Target, an Fe-S oxidoreductase from Bacillales (possibly a single domain of it): MKFEIDEDAKQWIQSKGGQLMVKIVGVNACCAPGVQELLTLVGKPKDIGNYYEFRVGGLLIYVQRHITRKEKLILKLSGFGFFKAISVKIV

Starting binder, an antibody Fv: VH: QVQLVQSGAEVKKPGESLKISCKGSGYDITEGWIGWVRQKPGKGLEWVGIISAGDGDIRYSPSFQGLVTFSADKSSSTAYLQWSSLQASDTAIYYCARYHIFGSSLIAFVWGQGTTVTVSS VL: QSVLTQPPSASGTPGQRVTISCSGGSSNIGSNGVNWYQQLPATAPKLLIYNNNKRRSGVSDRFSGSKSGTSASLAISGLQSVDEADYFCAALDSSTEGYLFGGGTKLTVL

Predicted starting complex, target first:
């Protein structure tokens, strides 16, 4: 799996402890169609066995096993102030 | 499935305190944000604010700053909305919601059923 | 403060197309993605449209969203009686670092 991470995204993840998880937000019948895509959360997953672990540029990135290893992930800092987050795109 | 289950209806008098709850089921609320929304009888939706339950960071709407307090209990996966002194104007339905950011869009994608708070003398 | 303005009501007959407008400013709709929520009577709101024009899974393709400048629009084609509800636009506001809801539009199906 390949990663492209913007410099400001790296610095932001480092400021939050240097760990990021990438997961699929599951489709529920009622709840989250827009988050069927990928989302990111700061930190280490509790269910570590469901994730691949990657060391990228001094970061630990946990990628949920349902995401194929052949993909490239582009990670960018998005949002502002309190609402900053890492956006993820598969290429 | 991911759900938010809120505590039951409350009938209170002005000056009383109140703490209502929002329990996450099917996920851990430390993963992301929980926000609160007020709806007065016959009125629209008002954003009360948001808490990052994992790290405890809080953002209140300016209209609610100093009027309410947010908290979260990680061990029970429960968020709380609290008043120290209720007023009749606090009579409303209060929703909690799970928020996610997608690009520049902050979405409330899972909603609790609401808690009706009635404050009357 | 920043405000998202919606018409207080809208109406149409079954089969018609109805649009609901949402007007804001550069610090909210102009810079950030717009969401649309539906609230049926006596129920919690639910997300229909997010990030301007993306439909939530399970939402009919009769619903569509758009944005131009500081204004957004929700369109409902093939209007049905089950579409009778309150509709709210929402967006982040960069200047207050808060989340705004529009005042809501009550849609009546005649």
């Amino acid at each position: 799996m390949k990663f492209e991470i913007d410099e400001d995204a790296k610095q932001w993840i480092q400021s939050k402890g240097g760990q990021l998880m990438v997961k699929i937000v599951g489709v529920n019948a009622c709840c989250a169609p827009g988050v069927q895509e990928l989302l990111t959360l700061v930190g280490k997953p509790k269910d570590i066995g469901n994730y691949y672990e990657f060391r990228v540029g001094g970061l630990l990135i946990y990628v949920q096993r349902h995401i194929t290893r052949k993909e490239k992930l582009i990670l960018k800092l998005s949002g502002f102030g309190f609402f900053k987050a890492i956006s993820v795109k598969i290429v | 499935q991911v759900q938010l289950v809120q505590s039951g209806a409350e009938v209170k008098k002005p000056g009383e305190s109140l703490k209502i709850s929002c329990k996450g089921s099917g996920y851990d609320i430390t993963e992301g944000w929980i926000g609160w929304v007020r709806q007065k009888p016959g009125k629209g939706l008002e954003w009360v604010g948001i808490i990052s339950a994992g790290d405890g960071d809080i953002r209140y709407s300016p209209s609610f700053q100093g009027l309410v307090t947010f908290s979260a209990d990680k061990s029970s996966s429960t968020a709380y909305l609290q008043w120290s002194s209720l007023q009749a104007s606090d009579t409303a339905i209060y929703y909690c919601a799970r928020y996610h950011i997608f690009g520049s869009s902050l979405i409330a994608f899972v909603w609790g059923q609401g808690t009706t708070v009635t404050v009357s003398s | 403060q920043s405000v998202l303005t919606q018409p207080p009501s809208a109406s149409g007959t079954p089969g018609q197309r109805v649009t609901i407008s949402c007007s804001g400013g550069s610090s909210n709709i102009g810079s950030n993605g717009v969401n649309w929520y539906q609230q049926l009577p006596a129920t919690a709101p639910k997300l229909l449209i997010y990030n301007n024009n993306k439909r939530r899974s399970g939402v009919s393709d009769r619903f569509s969203g758009s944005k131009s400048g500081t204004s957004a629009s929700l369109a409902i084609s093939g209007l049905q009686s089950v579409d009778e509800a309150d509709y709210f636009c929402a967006a982040l506001d960069s200047s207050t670092e808060g989340y705004l809801f529009g005042g809501g539009t009550k849609l009546t199906v005649l």

The site combines strand residues of the target, including Lys23, Glu37's neighbour Leu39, Leu41 and Ala85, with loops carrying Glu37, Lys46, Phe80, Phe82 and Phe83. At the start, the three phenylalanines rest against heavy-chain CDR-H2, CDR-H3 and light-chain CDR-L3, while acidic residues in CDR-H1 pair with the two lysines. Numbering runs sequentially along each chain, and residues without a heavy-chain or light-chain label belong to the target.

All structures and effects on binding here come from computational prediction, not measurement.

## Step 1: CDR-H3 and CDR-L3

Heavy-chain p.Phe102His + light-chain p.Asp93Val replaces a ring lying against Glu37 and an acid that grazes Phe80. If the pair is introduced, the predicted verdict for binding is impairment. The histidine only brushes Glu37, and the valine is as distant from Phe80 as its predecessor. Lost packing may contribute, but neither replacement is isolated.

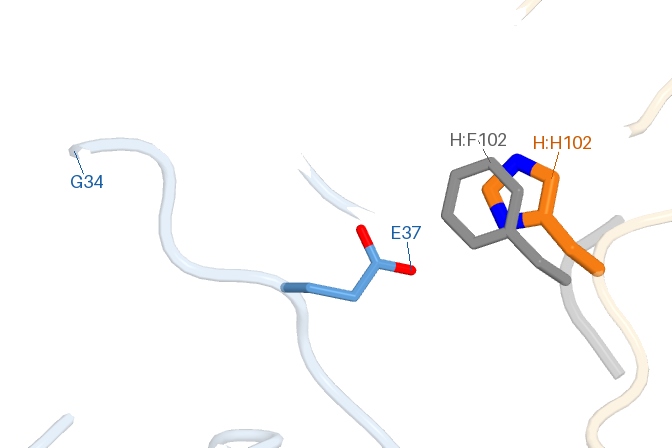
Heavy-chain p.Phe102His near Gly34 and Glu37, with the old side chain gray, the new one orange and the target's residues blue. Throughout, dashed lines are the polar contacts of just the one model drawn; the description keeps to bonds found in a majority of the models.

## Step 2: CDR-L3

Light-chain p.Ser94Val alters a small residue resting on Phe80. The computed read is probably no real difference in affinity. Valine sits against the same ring, so this contact seems to gain little from extra hydrophobic bulk. The starting design stays.

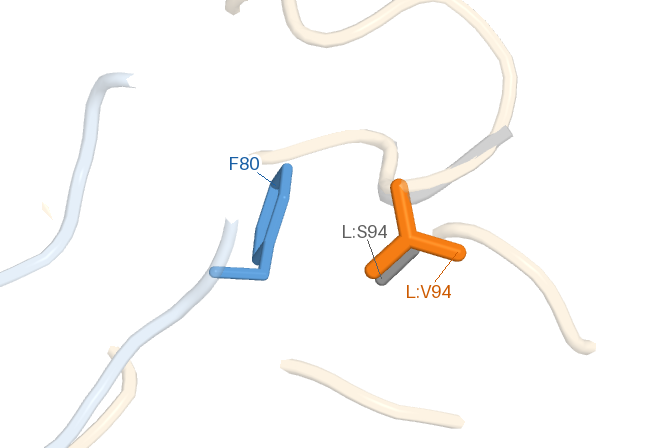
Light-chain p.Ser94Val beside the target's Phe80.

## Step 3: CDR-L2

Light-chain p.Arg56Val removes a long, charged side chain that hardly reaches Cys30. With it, the modelled hold on the target tightens, and the variant becomes the running best. Valine nestles against Ala29, although heavy-chain Trp33 loses contact with Phe82. A compact nonpolar group plausibly fits this loop well in the present pose.

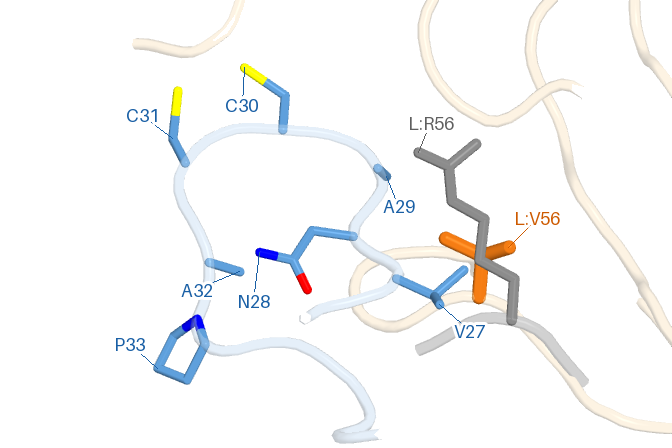
Light-chain p.Arg56Val beside the target's loop from Val27 to Pro33.

## Step 4: CDR-H1, CDR-H2 and the CDR-L2 region

This step combines heavy-chain p.Glu31Phe + p.Asp57Ile with light-chain p.Tyr50Trp + p.Ser57Asn. Heavy-chain Glu31 forms a salt bridge with Lys23, touches Leu41 and lies near the like-charged Asp47, while heavy-chain Asp57 rests on Phe82. Light-chain Tyr50 packs against and hydrogen-bonds to Glu37, and light-chain Ser57 skims Ala29 and Pro33 to Val35.

Judged against the running best, the set confers greatly diminished predicted binding. The pose shifts, with the phenylalanine meeting Val42 and Gly43, the isoleucine staying on Phe82 and the asparagine finding no steady partner. The tryptophan touches Glu37 without a hydrogen bond. Giving up two polar anchors is a likely cost, though the four effects cannot be separated.

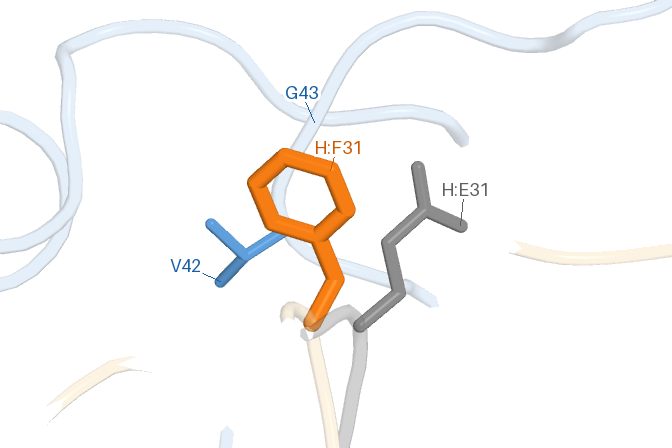
Heavy-chain p.Glu31Phe near Val42 and Gly43, with the old binder laid onto the new pose.

## Step 5: CDR-H1

Heavy-chain p.Thr30Gln lengthens a residue at the fringe of Lys46. Predicted binding, given this replacement, stays level. Glutamine remains just as peripheral, which may explain why it adds nothing. Elsewhere, heavy-chain Trp33 returns to Phe82 and heavy-chain Asp57 pairs with Lys16, without evident benefit.

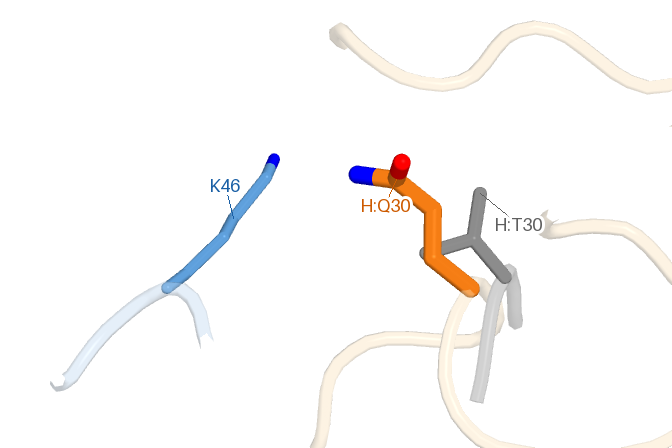
Heavy-chain p.Thr30Gln near the target's Lys46.

## Step 6: CDR-H1 and CDR-H3

Heavy-chain p.Thr30Pro + p.Phe102Leu changes that same threonine near Lys46 and the ring now covering Glu37 and Leu39. If both are introduced, the computed verdict for binding is essentially no change. Proline presses on Lys46, and the leucine keeps the Leu39 contact. The salt bridges from heavy-chain Asp28 and Glu31 disappear, perhaps offset by new packing of heavy-chain Tyr27 on Asp47, heavy-chain Ile29 on Met21 and heavy-chain Trp33 on Phe82. The step 3 design remains the running best.

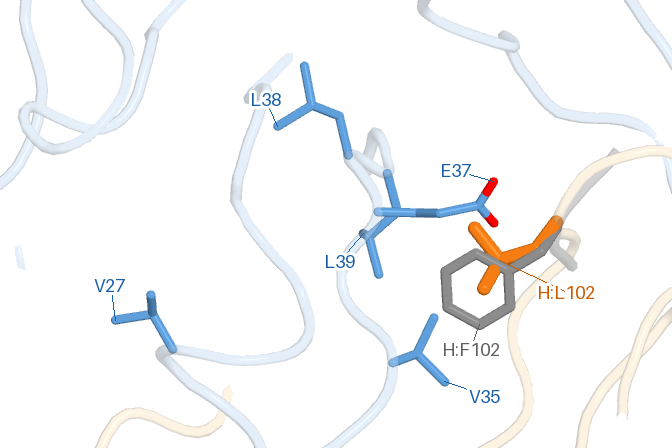
Heavy-chain p.Phe102Leu among Val27, Val35, Glu37, Leu38 and Leu39.

## Step 7: CDR-H1, CDR-H3 and the light chain

Here heavy-chain p.Thr30Gln + p.Phe102Pro accompanies light-chain p.Tyr50Ala + p.Asp93Glu. The threonine and aspartate only graze Lys46 and Phe80 respectively, whereas the phenylalanine covers Glu37 and Leu39 and the tyrosine hydrogen-bonds to Glu37. The prediction is probably a large loss in affinity.

The binder shifts. Proline scarcely reaches Glu37, alanine and glutamate have no stable contacts, and glutamine stays at the edge of Lys46. Removing both rings around Glu37 is a plausible cause, but this is not tested separately.

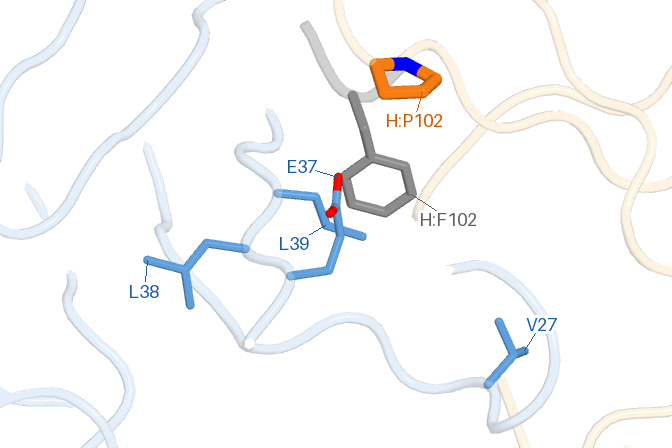
Heavy-chain p.Phe102Pro near Val27, Glu37, Leu38 and Leu39.

## Step 8: CDR-L2

Light-chain p.Val56Trp greatly enlarges the residue lying on Ala29. With it, the modelled hold on the target is about unchanged, so valine stays. The indole lies against Glu37 instead, while heavy-chain His100 gains a hydrogen bond to the Thr40 backbone. The position appears to have room for nonpolar side chains of very different sizes.

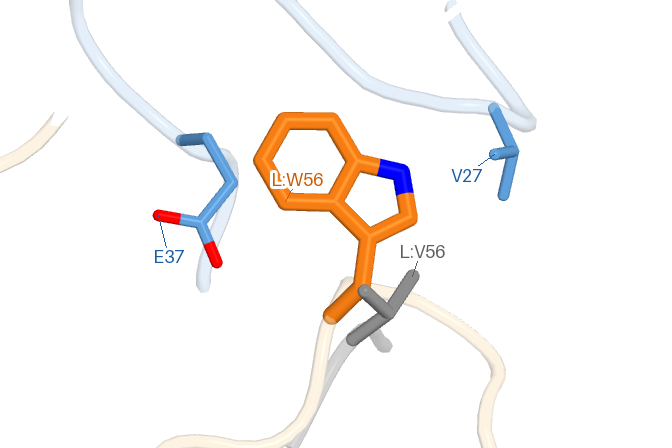
Light-chain p.Val56Trp near Val27 and Glu37, with the old binder laid onto the new pose.

## Step 9: CDR-H2, CDR-H3 and CDR-L2

Heavy-chain p.Ile58Leu + p.Phe109Leu joins light-chain p.Val56Glu + p.Ser57Asp. Beforehand, the isoleucine brushes Phe82, the phenylalanine rests on Val25, the valine rests on Ala29 and the serine skims the loop around Pro33. Against the running best, the set confers sharply diminished predicted binding. No reliable pose emerges, so new contacts cannot be read. Two adjacent acids facing a largely nonpolar loop near Glu37 could be unfavorable, but that is conjecture.

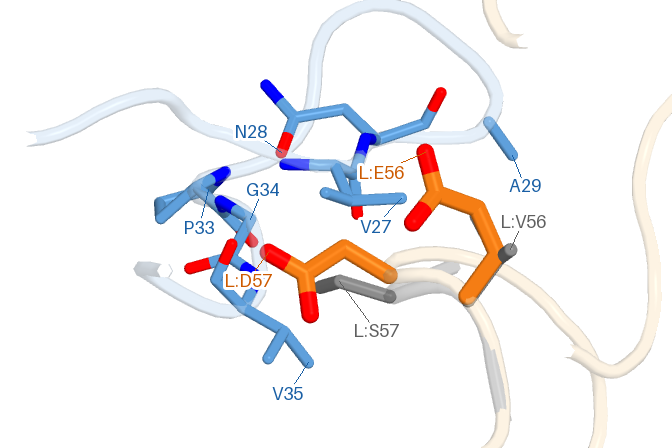
Light-chain p.Val56Glu + p.Ser57Asp near Val27 to Ala29 and Pro33 to Val35, with the variant laid onto the earlier design's pose.

## Step 10: CDR-L3

Light-chain p.Asp93Glu, now alone, adds one methylene to an acid that grazes Phe80. Computed binding, given this replacement, drops. Glutamate makes the same faint contact, and light-chain Glu97 even gains a hydrogen bond to the Phe82 backbone. The contacts do not explain the loss, though aspartate may help shape its own loop.

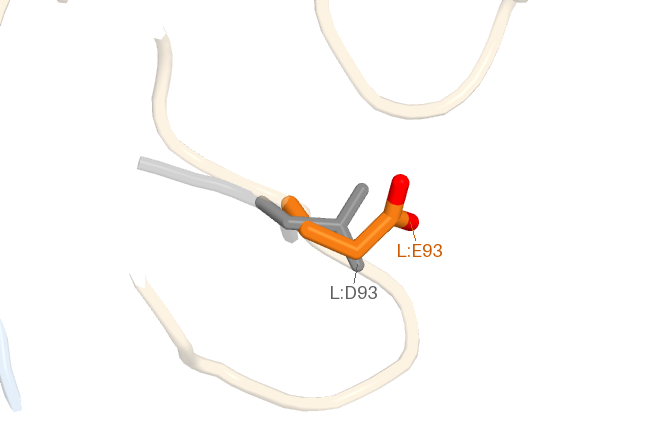
Light-chain p.Asp93Glu, with no target residue close enough to be drawn.

## Step 11: CDR-H3, CDR-L1 and CDR-L2

Heavy-chain p.Phe102Asp + p.Phe109Trp comes with light-chain p.Asn28Ile + p.Val56Arg. The two phenylalanines cover Glu37, Leu39 and Val25, the valine touches Ala29, and the asparagine has no steady target partner. If all four are introduced, the predicted verdict for binding is severe impairment. The complex cannot be placed with confidence. An aspartate beside Glu37 would swap packing for repulsion, making it a reasonable but unproven suspect.

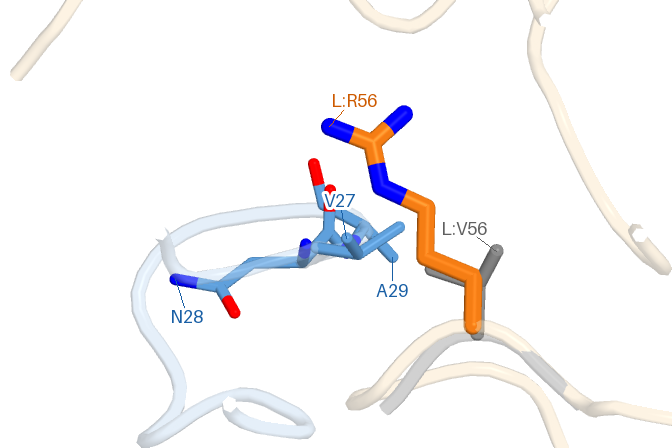
Light-chain p.Val56Arg near Val27, Asn28 and Ala29, with the variant laid onto the earlier design's pose.

## Step 12: CDR-H3 and CDR-L3

Heavy-chain p.Phe109Lys + light-chain p.Leu92Phe alters the ring on Val25 and a leucine touching both Phe80 and Phe83. The computed read is probably a major loss in affinity. The new phenylalanine keeps both partners, but the pose moves and the lysine lands on Ala29. Heavy-chain His100 and Phe102 both leave Leu39, and light-chain Ser94 leaves Phe80. Either the added charge or the added bulk could be displacing the binder.

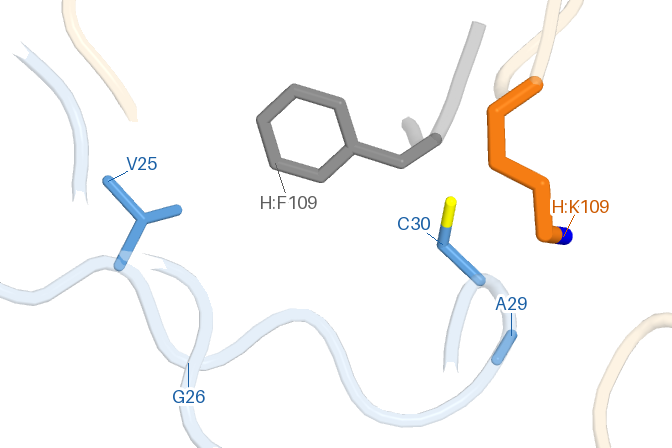
Heavy-chain p.Phe109Lys near Val25, Gly26, Ala29 and Cys30.

## Step 13: CDR-H2 and CDR-H3

Heavy-chain p.Ser52Lys + p.Ile101Leu changes a serine with no lasting target contact and an isoleucine set against Phe83 and Ala85. With the pair, the predicted hold on the target tightens, and both are carried forward.

The lysine lies along Phe82 and hydrogen-bonds to its backbone, while the leucine keeps the isoleucine's partners. Heavy-chain Phe102 also reaches Leu38, and light-chain Ser57 forms a backbone-to-backbone hydrogen bond with Val27. Lysine's long stem and donor tip suit an exposed aromatic loop, although the gain belongs to the pair.

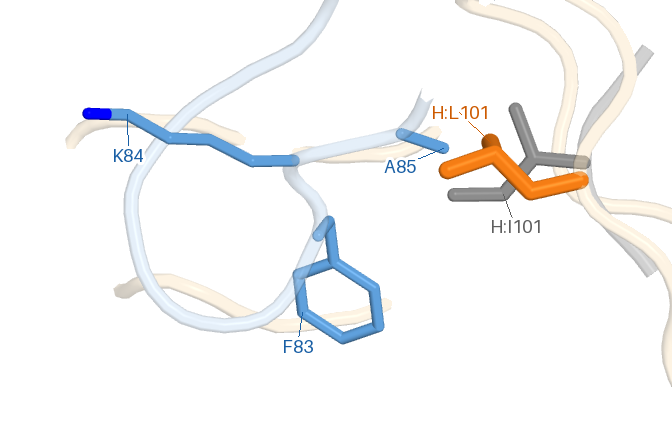
Heavy-chain p.Ile101Leu beside Phe83, Lys84 and Ala85.

## Step 14: CDR-H1, CDR-H3 and CDR-L2

Heavy-chain p.Trp33Leu + p.Phe102Leu + p.Phe109Glu is combined with light-chain p.Val56Arg. In the running best, the tryptophan rests on Phe83, heavy-chain Phe102 spans Val25, Val27 and Glu37 to Leu39, heavy-chain Phe109 skims Gly26, and the valine touches Val27 and Asn28. Judged against that design, the set confers improved predicted binding, and all four are kept.

Heavy-chain Leu33 only brushes Phe82, heavy-chain Leu102 holds Glu37 and Leu39, the glutamate lies against Val27, and the arginine hardly reaches Val27. Heavy-chain His100 gains Val25. With several contacts reduced, the gain has no obvious explanation, though smaller side chains may let CDR-H3 settle better. The return of arginine suggests that valine's earlier advantage depends on context or is outweighed here.

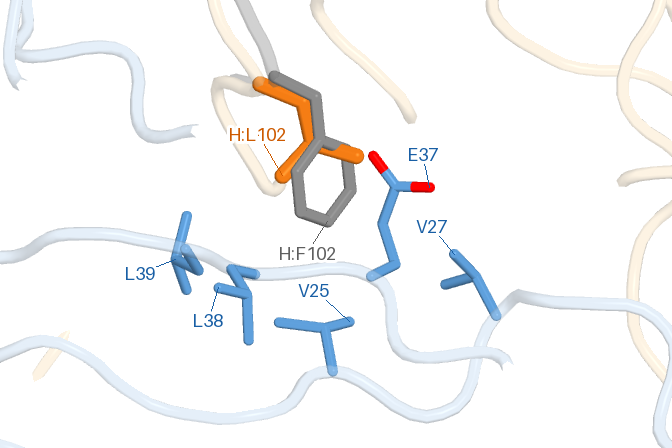
Heavy-chain p.Phe102Leu among Val25, Val27, Glu37, Leu38 and Leu39.

## Step 15: CDR-H2

Heavy-chain p.Ile50Arg puts a charge in place of a side chain packed against both Phe82 and Phe83. Modelled binding, given this replacement, drops steeply. Arginine touches Phe82 and hydrogen-bonds to its backbone but does not keep Phe83. Heavy-chain Lys52 loses both its interactions with Phe82, and heavy-chain Leu101 loses Phe83. The arginine apparently displaces an existing donor while disrupting the hydrophobic cluster.

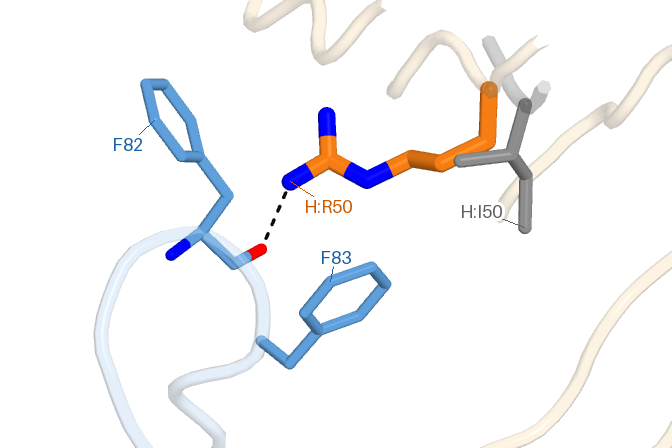
Heavy-chain p.Ile50Arg beside the target's Phe82 and Phe83.

## The final design and what the target favors

The best design overall is that of step 14: VH: QVQLVQSGAEVKKPGESLKISCKGSGYDITEGLIGWVRQKPGKGLEWVGIIKAGDGDIRYSPSFQGLVTFSADKSSSTAYLQWSSLQASDTAIYYCARYHLLGSSLIAEVWGQGTTVTVSS VL: QSVLTQPPSASGTPGQRVTISCSGGSSNIGSNGVNWYQQLPATAPKLLIYNNNKRRSGVSDRFSGSKSGTSASLAISGLQSVDEADYFCAALDSSTEGYLFGGGTKLTVL

It carries heavy-chain p.Trp33Leu + p.Ser52Lys + p.Ile101Leu + p.Phe102Leu + p.Phe109Glu, with the light chain back at its starting sequence. It is predicted to bind far better than the start, through a confidently modelled interface.

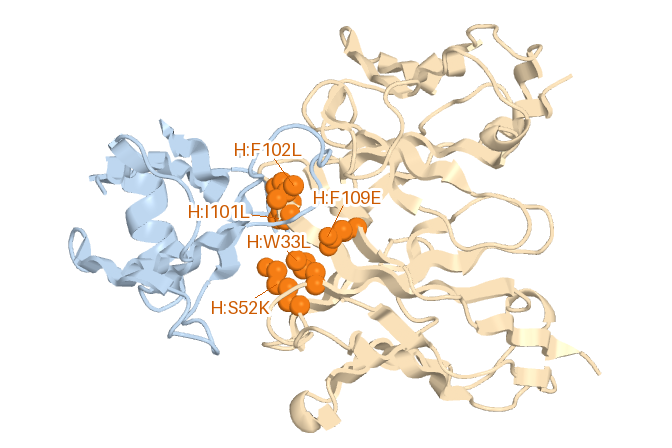
The whole final complex, with the target pale blue, the binder pale orange and side chains that differ from the start as orange spheres.

The predictions favor a largely nonpolar cradle for Phe80, Phe82 and Phe83, built from heavy-chain Trp47, Ile50, Leu101 and Leu106 and light-chain Leu92. Long polar side chains fit around it: heavy-chain Lys52 and light-chain Glu97 both pack against this loop and hydrogen-bond to the Phe82 backbone.

At the second patch, formed by Val25, Val27, Glu37 and Leu39, they favor heavy-chain His100 and Ile107, with leucine or phenylalanine at heavy-chain position 102. Light-chain Tyr50 and Lys54 give Glu37 a hydrogen bond and a salt bridge. At the edge, heavy-chain Asp28 and Glu31 engage Lys46, while heavy-chain position 30 and light-chain positions 56 and 94 tolerate some variety.

The clearest things to avoid are arginine at heavy-chain position 50 and glutamate at light-chain position 93, each unfavorable alone. Replacing light-chain Tyr50, enlarging light-chain Leu92, or putting histidine, proline or aspartate at heavy-chain position 102 also accompanies weaker predicted binding, though only in combination with other replacements.